Reading an antibody interface with the sulfur carrier protein ThiS

An arginine on a loop of ThiS, a sulfur carrier protein from Oceanospirillaceae, offers an antibody both a positive charge to pair with and a long stalk to lean on. Our binder is an antibody Fv. All structures and binding effects here come from computation, and none is an experimental finding.

The target sequence: MRLIINGEPYECRVYPGSLLALLQQLGFLSDDATAFSMRFVVALNQHIISSSRYASTALQEDDCIDVLSVITGG

The starting antibody: VH: QVQLVQSGAEVKKPGASVKVSCKASGYTSTKNWIHWVRQAPGQGLEWIGKIYPLVGLDHFNQKFEDRATLTVDRSTSTVYMELSSLRSEDTAVYYCAKQKGTALAYWGQGTTVTVSS VL: DIQMTQSPSSLSASVGDRVTITCRTSGNVGFLLAWYQQKPGKAPKLLIYNADTLADAVPSRFSGSGSGTDYTLTISSLQPEDFATYYCQHNSGSPWTFGGGTKVEIK

Backbone model:
Amino acid sequence: MRLIINGEPYECRVYPGSLLALLQQLGFLSDDATAFSMRFVVALNQHIISSSRYASTALQEDDCIDVLSVITGG
Amino acid sequence: QVQLVQSGAEVKKPGASVKVSCKASGYTSTKNWIHWVRQAPGQGLEWIGKIYPLVGLDHFNQKFEDRATLTVDRSTSTVYMELSSLRSEDTAVYYCAKQKGTALAYWGQGTTVTVSS
Amino acid sequence: DIQMTQSPSSLSASVGDRVTITCRTSGNVGFLLAWYQQKPGKAPKLLIYNADTLADAVPSRFSGSGSGTDYTLTISSLQPEDFATYYCQHNSGSPWTFGGGTKVEIK
Repeated sequence: MRLIINGEPYECRVYPGSLLALLQQLGFLSDDATAFSMRFVVALNQHIISSSRYASTALQEDDCIDVLSVITGG
Repeated sequence: QVQLVQSGAEVKKPGASVKVSCKASGYTSTKNWIHWVRQAPGQGLEWIGKIYPLVGLDHFNQKFEDRATLTVDRSTSTVYMELSSLRSEDTAVYYCAKQKGTALAYWGQGTTVTVSS
Repeated sequence: DIQMTQSPSSLSASVGDRVTITCRTSGNVGFLLAWYQQKPGKAPKLLIYNADTLADAVPSRFSGSGSGTDYTLTISSLQPEDFATYYCQHNSGSPWTFGGGTKVEIK
């Protein structure tokens, strides 16, 4: 599966299973992800995905994932 | 062209701390992980940890969790690794490396840290 | 944590030889495995990522293969510049870990 993460191609040979699993694999969330960081938000194809939906959000070929700061400044 | 330039060699006594810098030169983004890897004389590569500079999120090898600190200065595109309570076995070359995709594509030149009494 | 067992730890080979280095992981890393080359006094250089994909400007004599827990780096015809130490590394979860290395020496 090919994704675009923060504007760069990212290739997975194995489908992670969900946006949550991808974020854990990337190191943004721990494996026991019972509490989510408030330091970033995630956009999937330019739509903000709330952290409560990470586990139920599927990924498709060529999906664009952006990790954004909640403090964007000016 | 991404280049990572590290601070110069350090000589320290046991019990001291060392702070190594890693500055990205050329065009770079805070949206990539910066990793720290060390190599003791005649030994293999040992992963210390990583930081995501955009938000300051870090992870460590549990071996270093109590002694290592990663910080970032986004204005200068510089990441710092500090290792405290130094011992002679901390003598090593310390590398920073920038992740691209799933691997460490860009490496600093290394910083030699020597811990001797 | 996933442990990496790299074998052999060293080998001697002649120019033109086919060299095979293996990396065995304690758990499935899902092709999230890379290979690095390191020469004395230099930083490691990425050769292979995602188990089998050549990094930019890496000669085609290098290839990677494997899946699950068993991975292989192959040099199809060893060249003089290939005498170095090779490391495997996984990035399936945290922490990232390196294999113990394989030193390739002139026979």

Numbering runs sequentially along each chain. The target's arginine is Arg13, which pairs with light-chain Asp52, while the heavy chain gathers around target Phe28. Each mutant is compared with the parent, meaning the best design so far.

We begin with heavy-chain Asn32Gly and light-chain Asn50Lys. Asn32 grazes target Glu8, and the backbone of Asn50 hydrogen-bonds to target Arg13. The computed result is much weaker binding. No reliable pose emerges, so there are no new contacts to read. Lysine may be repelled by Arg13, or glycine may loosen the first heavy-chain loop.

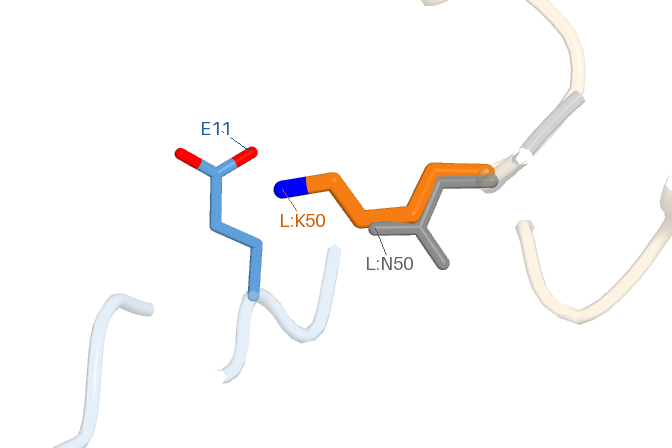
Light-chain Asn50Lys, laid onto the parent's pose near target Glu11, with the old side chain gray, the new one orange and the target blue. Each close-up shows one of several predicted models, with close polar atoms joined by dashes; the text follows the consensus of the predictions, so the two can differ.

Next come heavy-chain Trp33Asn and light-chain Phe31Glu. Trp33 hydrogen-bonds to the backbone of target Leu26 and rests on Gly27 and Phe28, while Phe31 lies against target Arg13 and Val14. For this pair, the prediction is a large loss relative to the parent. Again the complex cannot be placed with confidence. Trading two broad rings for smaller polar groups probably gives up too much packing, though we cannot divide the blame.

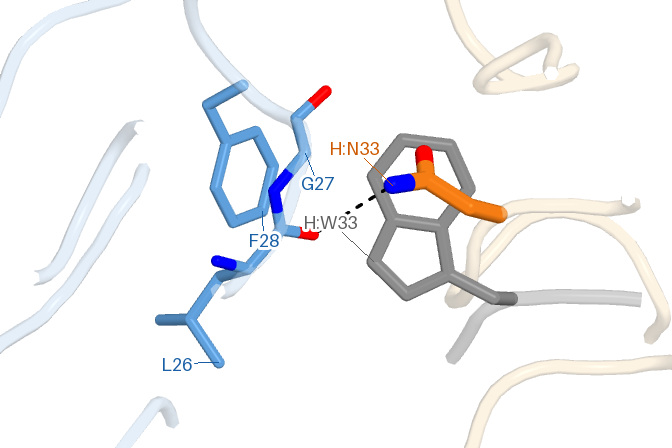
Heavy-chain Trp33Asn with target Leu26, Gly27 and Phe28.

Light-chain Thr53Arg changes a residue in the second light-chain loop that has no steady hold on the target. Against the parent, it likely wins on predicted binding. The arginine forms a salt bridge with target Glu11, and light-chain Asn50 now leans on target Arg13, although heavy-chain Leu54 loses touch with target Leu68. Reaching Glu11 apparently outweighs bringing a positive charge close to Arg13. This mutant becomes the parent.

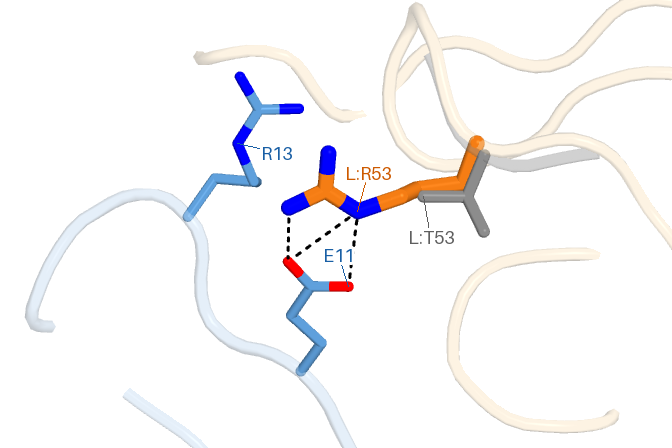
Light-chain Thr53Arg with target Glu11 and Arg13.

Heavy-chain Leu57Val comes with light-chain Val29Ala. Leu57 sits against target Phe28, and Val29 makes no lasting contact. With these changes built in, the target is expected to find the antibody a tighter partner. Val57 touches both Phe28 and Phe40 of the target, heavy-chain Val55 also reaches Phe40, and light-chain Gly93 gains a backbone hydrogen bond with target Gln25. The shorter side chain may let the loop settle against the rings, but Ala29, though still out of contact, could help indirectly. Both changes carry forward.

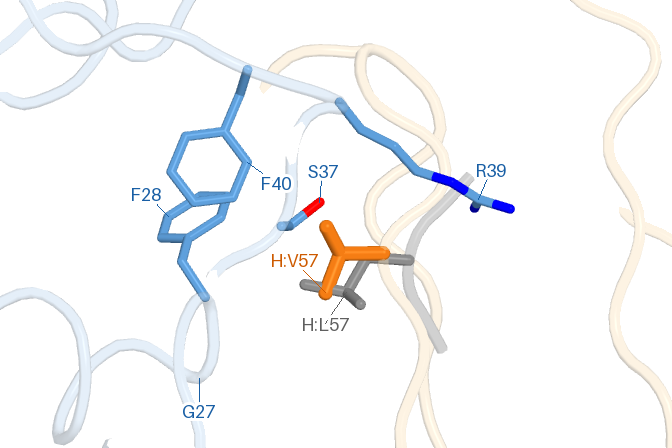
Heavy-chain Leu57Val with target Phe28, Arg39, Phe40 and their neighbours.

The next mutant reverses those two, with heavy-chain Val57Leu and light-chain Ala29Val, and adds heavy-chain Leu104Pro. Of the old residues, only Val57 steadily touches the target, at Phe28 and Phe40. In the model, this set appears to compromise binding. Leu57 keeps only Phe28, and the light-chain Gly93 bond disappears. New polar contacts, including a salt bridge from heavy-chain Lys98 to target Glu8, evidently do not compensate. This fits a preference for valine at 57, although proline may carry its own cost.

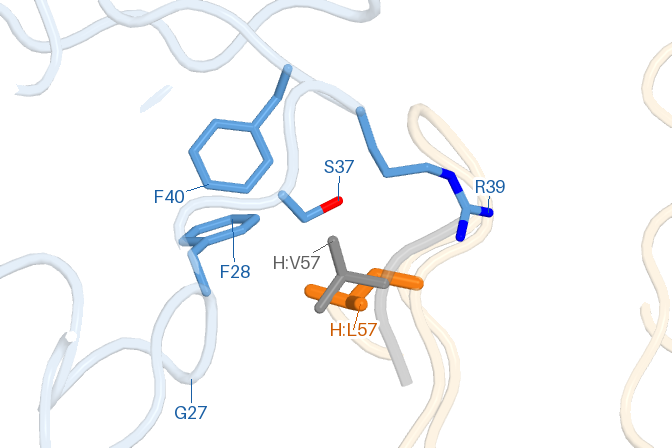
Heavy-chain Val57Leu with target Phe28, Arg39, Phe40 and their neighbours.

Heavy-chain Asn32Ser is then combined with light-chain Gly30Tyr and Phe31Tyr. In this parent, Asn32 hydrogen-bonds to target Glu8, Gly30 skims target Arg13 and Val14, and Phe31 presses on both. Computed binding is essentially unaltered. Ser32 lets go of Glu8, Tyr30 meets Val14, and Tyr31 does what phenylalanine did. The loss and gain may cancel, or both may be minor. The parent stays.

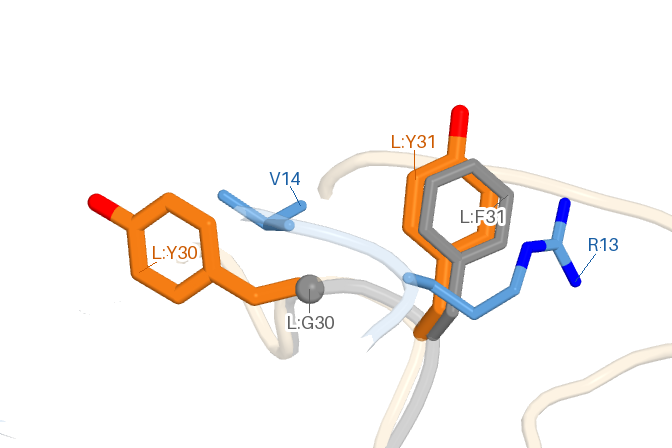
Light-chain Phe31Tyr and Gly30Tyr with target Arg13 and Val14.

Light-chain Phe31Tyr on its own adds a hydroxyl to the ring lying on target Arg13 and Val14. The predicted result is parity with the parent. Tyrosine keeps the same contacts, suggesting that the ring does the work and the hydroxyl adds little. The change is not kept.

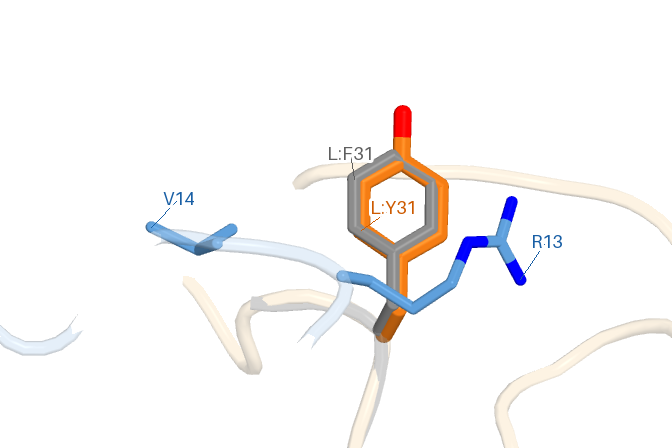
Light-chain Phe31Tyr with target Arg13 and Val14.

Phe31Tyr returns alongside Leu33Phe and Pro95Leu, all light-chain changes. Phe31 covers target Arg13 and Val14, while Leu33 and Pro95 have no steady target contact. Against the parent, the trio likely wins on modelled binding. The contacts do not explain it: Tyr31 keeps the same partners, the other two remain out of contact, and light-chain Gly93 loses its bond to target Gln25. Since Phe31Tyr alone was neutral, Phe33 or Leu95 may help by shaping the loops. All three enter the new parent.

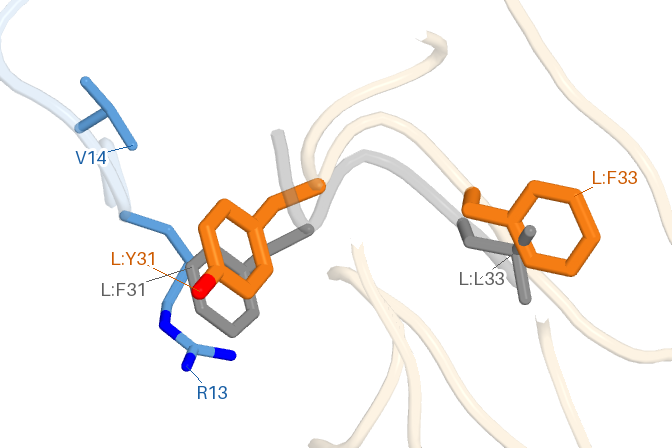
Light-chain Phe31Tyr and Leu33Phe with target Arg13 and Val14.

Heavy-chain Tyr52Arg is joined by light-chain Arg53Tyr and Ser94Met. Tyr52 hydrogen-bonds to target Asn6 and lies against Phe28, Arg53 pairs with target Glu11 and leans on Arg13, and Ser94 has no regular partner. Given these changes, the target is predicted to find the antibody a far looser partner. There is no trustworthy pose. Losing a packed ring on one side and a salt bridge on the other is a plausible cause.

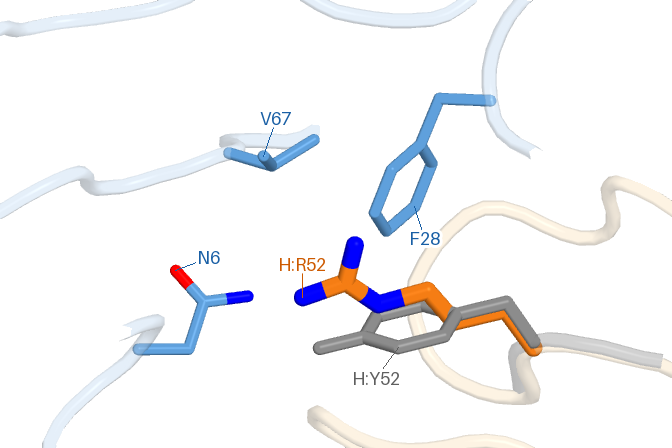
Heavy-chain Tyr52Arg, laid onto the parent's pose, with target Asn6, Phe28 and Val67.

Heavy-chain Asn32Ser is now paired with light-chain Asn91Gln. Asn32 bonds to target Glu8, and Asn91, in the third light-chain loop, makes no steady contact. By the calculation, the pair appears to weaken binding. Ser32 drops Glu8, while Gln91 gains a hydrogen bond to the backbone of target Gln25. Since Ser32 was tolerated in an earlier combination, the longer glutamine may be the poor fit despite its new bond, but neither change is isolated.

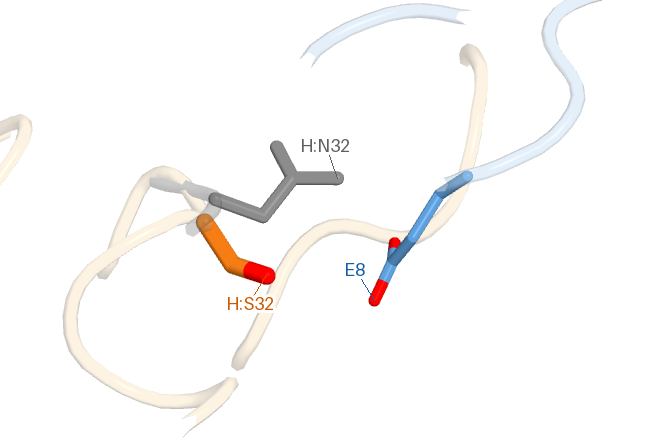
Heavy-chain Asn32Ser with target Glu8.

Light-chain Tyr31Gln replaces the ring resting on target Arg13 and Val14. The computed outcome is weaker binding. Glutamine only brushes Arg13, and neighbouring light-chain Leu32 comes away from target Gln25. A flexible amide seems unable to replace the flat face that phenylalanine or tyrosine lays across an arginine and a valine.

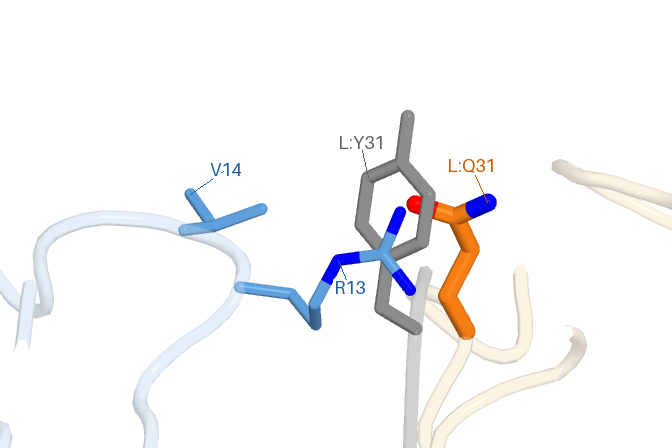
Light-chain Tyr31Gln with target Arg13 and Val14.

Heavy-chain His59Gln arrives with light-chain Asp52Ala. His59 hydrogen-bonds to the backbone of target Gly27, and Asp52 forms the salt bridge with target Arg13. Here the prediction is a large loss relative to the parent. Gln59 preserves the Gly27 bond, but Ala52 hardly reaches Arg13, and light-chain Arg53 also leaves that residue. Heavy-chain Lys31 loses target Asn6, while heavy-chain Lys50 and Val57 gain contacts around target Leu26 and Phe28. The missing aspartate is the likelier culprit, since it both held Arg13 and probably buffered the nearby positive charges.

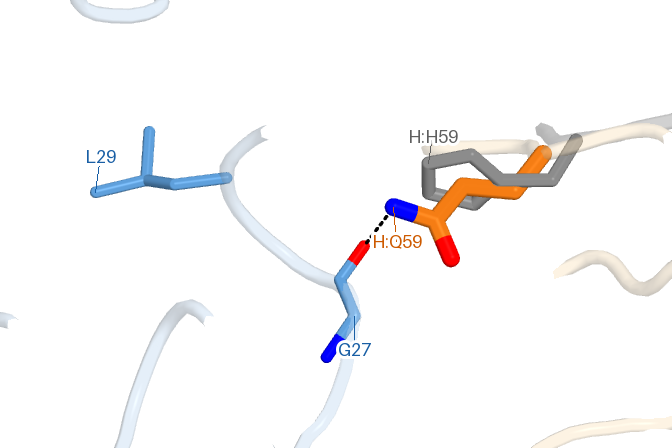
Heavy-chain His59Gln with target Gly27 and Leu29.

Another mutant combines heavy-chain Asn32Ser with light-chain Gly30Tyr. Asn32 bonds to target Glu8, and Gly30 has no steady contact in this parent. Against the parent, it likely ties on predicted binding. The Glu8 bond goes, and Tyr30 merely grazes target Val14. Neither contact seems to count for much, and the parent stays.

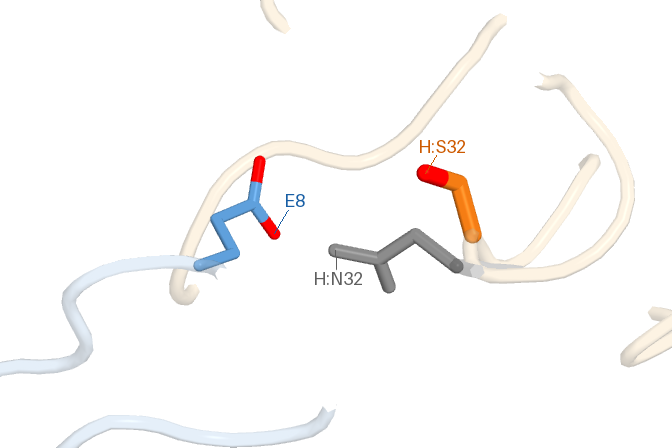
Heavy-chain Asn32Ser with target Glu8.

Heavy-chain Gly101Ile is tried with light-chain Tyr31Phe and Arg53Thr. Gly101, in the third heavy-chain loop, skims target Tyr10. Tyr31 covers target Arg13 and Val14, and Arg53 bridges to target Glu11 while leaning on Arg13. With this set, the target is expected to find the antibody a much looser partner. Ile101 settles on Tyr10 and Phe31 keeps the ring's contacts, but Thr53 loses the salt bridge and scarcely touches Arg13. That loss probably matters, given the earlier predicted gain from Thr53Arg alone, though replacing glycine could also strain the heavy-chain loop.

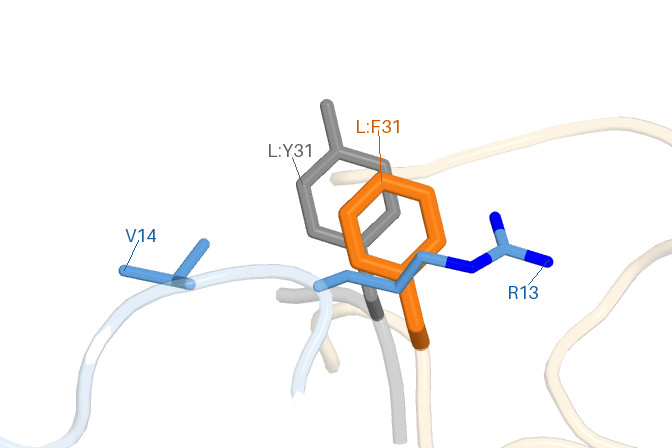
Light-chain Tyr31Phe with target Arg13 and Val14.

Heavy-chain Asn32Ser and Ile34Met change the residues flanking Trp33. Asn32 bonds to target Glu8, and Ile34 has no steady target contact. In the model, the pair appears neutral for binding. Neither new residue holds the target, again suggesting that the Glu8 bond is dispensable. The parent is retained.

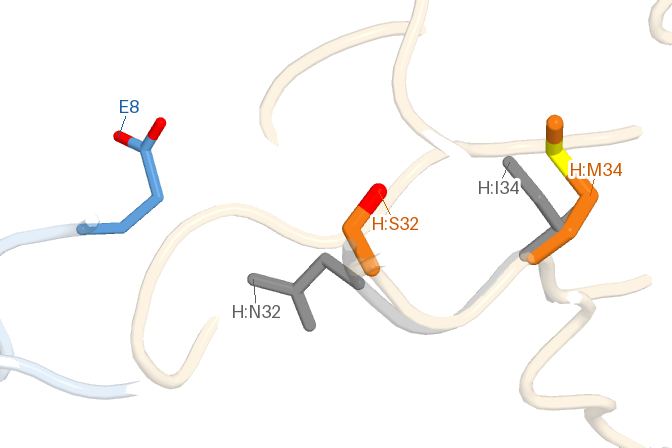
Heavy-chain Asn32Ser and Ile34Met with target Glu8.

The best design carries heavy-chain Leu57Val and light-chain Val29Ala, Phe31Tyr, Leu33Phe, Thr53Arg and Pro95Leu. It has a confidently modelled interface and is predicted to bind far better than the starting antibody.

Its sequence: VH: QVQLVQSGAEVKKPGASVKVSCKASGYTSTKNWIHWVRQAPGQGLEWIGKIYPLVGVDHFNQKFEDRATLTVDRSTSTVYMELSSLRSEDTAVYYCAKQKGTALAYWGQGTTVTVSS VL: DIQMTQSPSSLSASVGDRVTITCRTSGNAGYLFAWYQQKPGKAPKLLIYNADRLADAVPSRFSGSGSGTDYTLTISSLQPEDFATYYCQHNSGSLWTFGGGTKVEIK

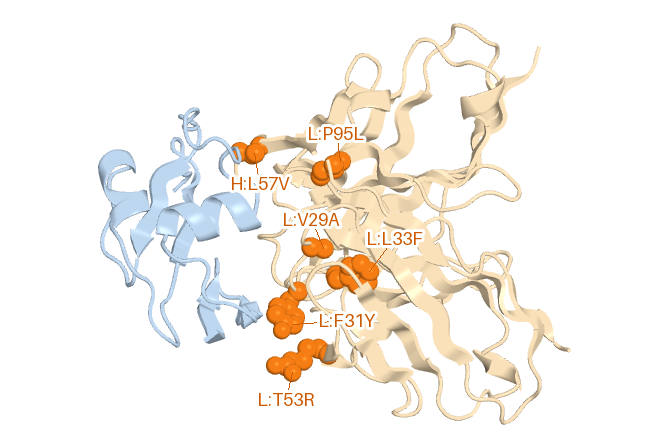
The final complex, with the target pale blue, the antibody pale orange and the side chains that differ from the start as orange spheres.

For this target, the predictions favor an acid at light-chain 52 to pair with target Arg13, an arginine at light-chain 53 to reach target Glu11, and either phenylalanine or tyrosine at light-chain 31 to cover target Arg13 and Val14. Around target Phe28 and Phe40, they favor keeping heavy-chain Trp33 and Tyr52, with compact valines at 55 and 57, although that evidence comes from combined changes and modelled contacts. Light-chain Ala29, Phe33 and Leu95 belong to favorable combinations without steadily touching the target.

The predictions argue against swapping the interface rings for nonaromatic polar residues or giving up either light-chain salt bridge, and they leave lysine at light-chain 50 under suspicion. Extra contacts with target Glu8, Tyr10 or Gln25 are no guarantee of a better design, and are not worth trading for the charge pairs and aromatic packing.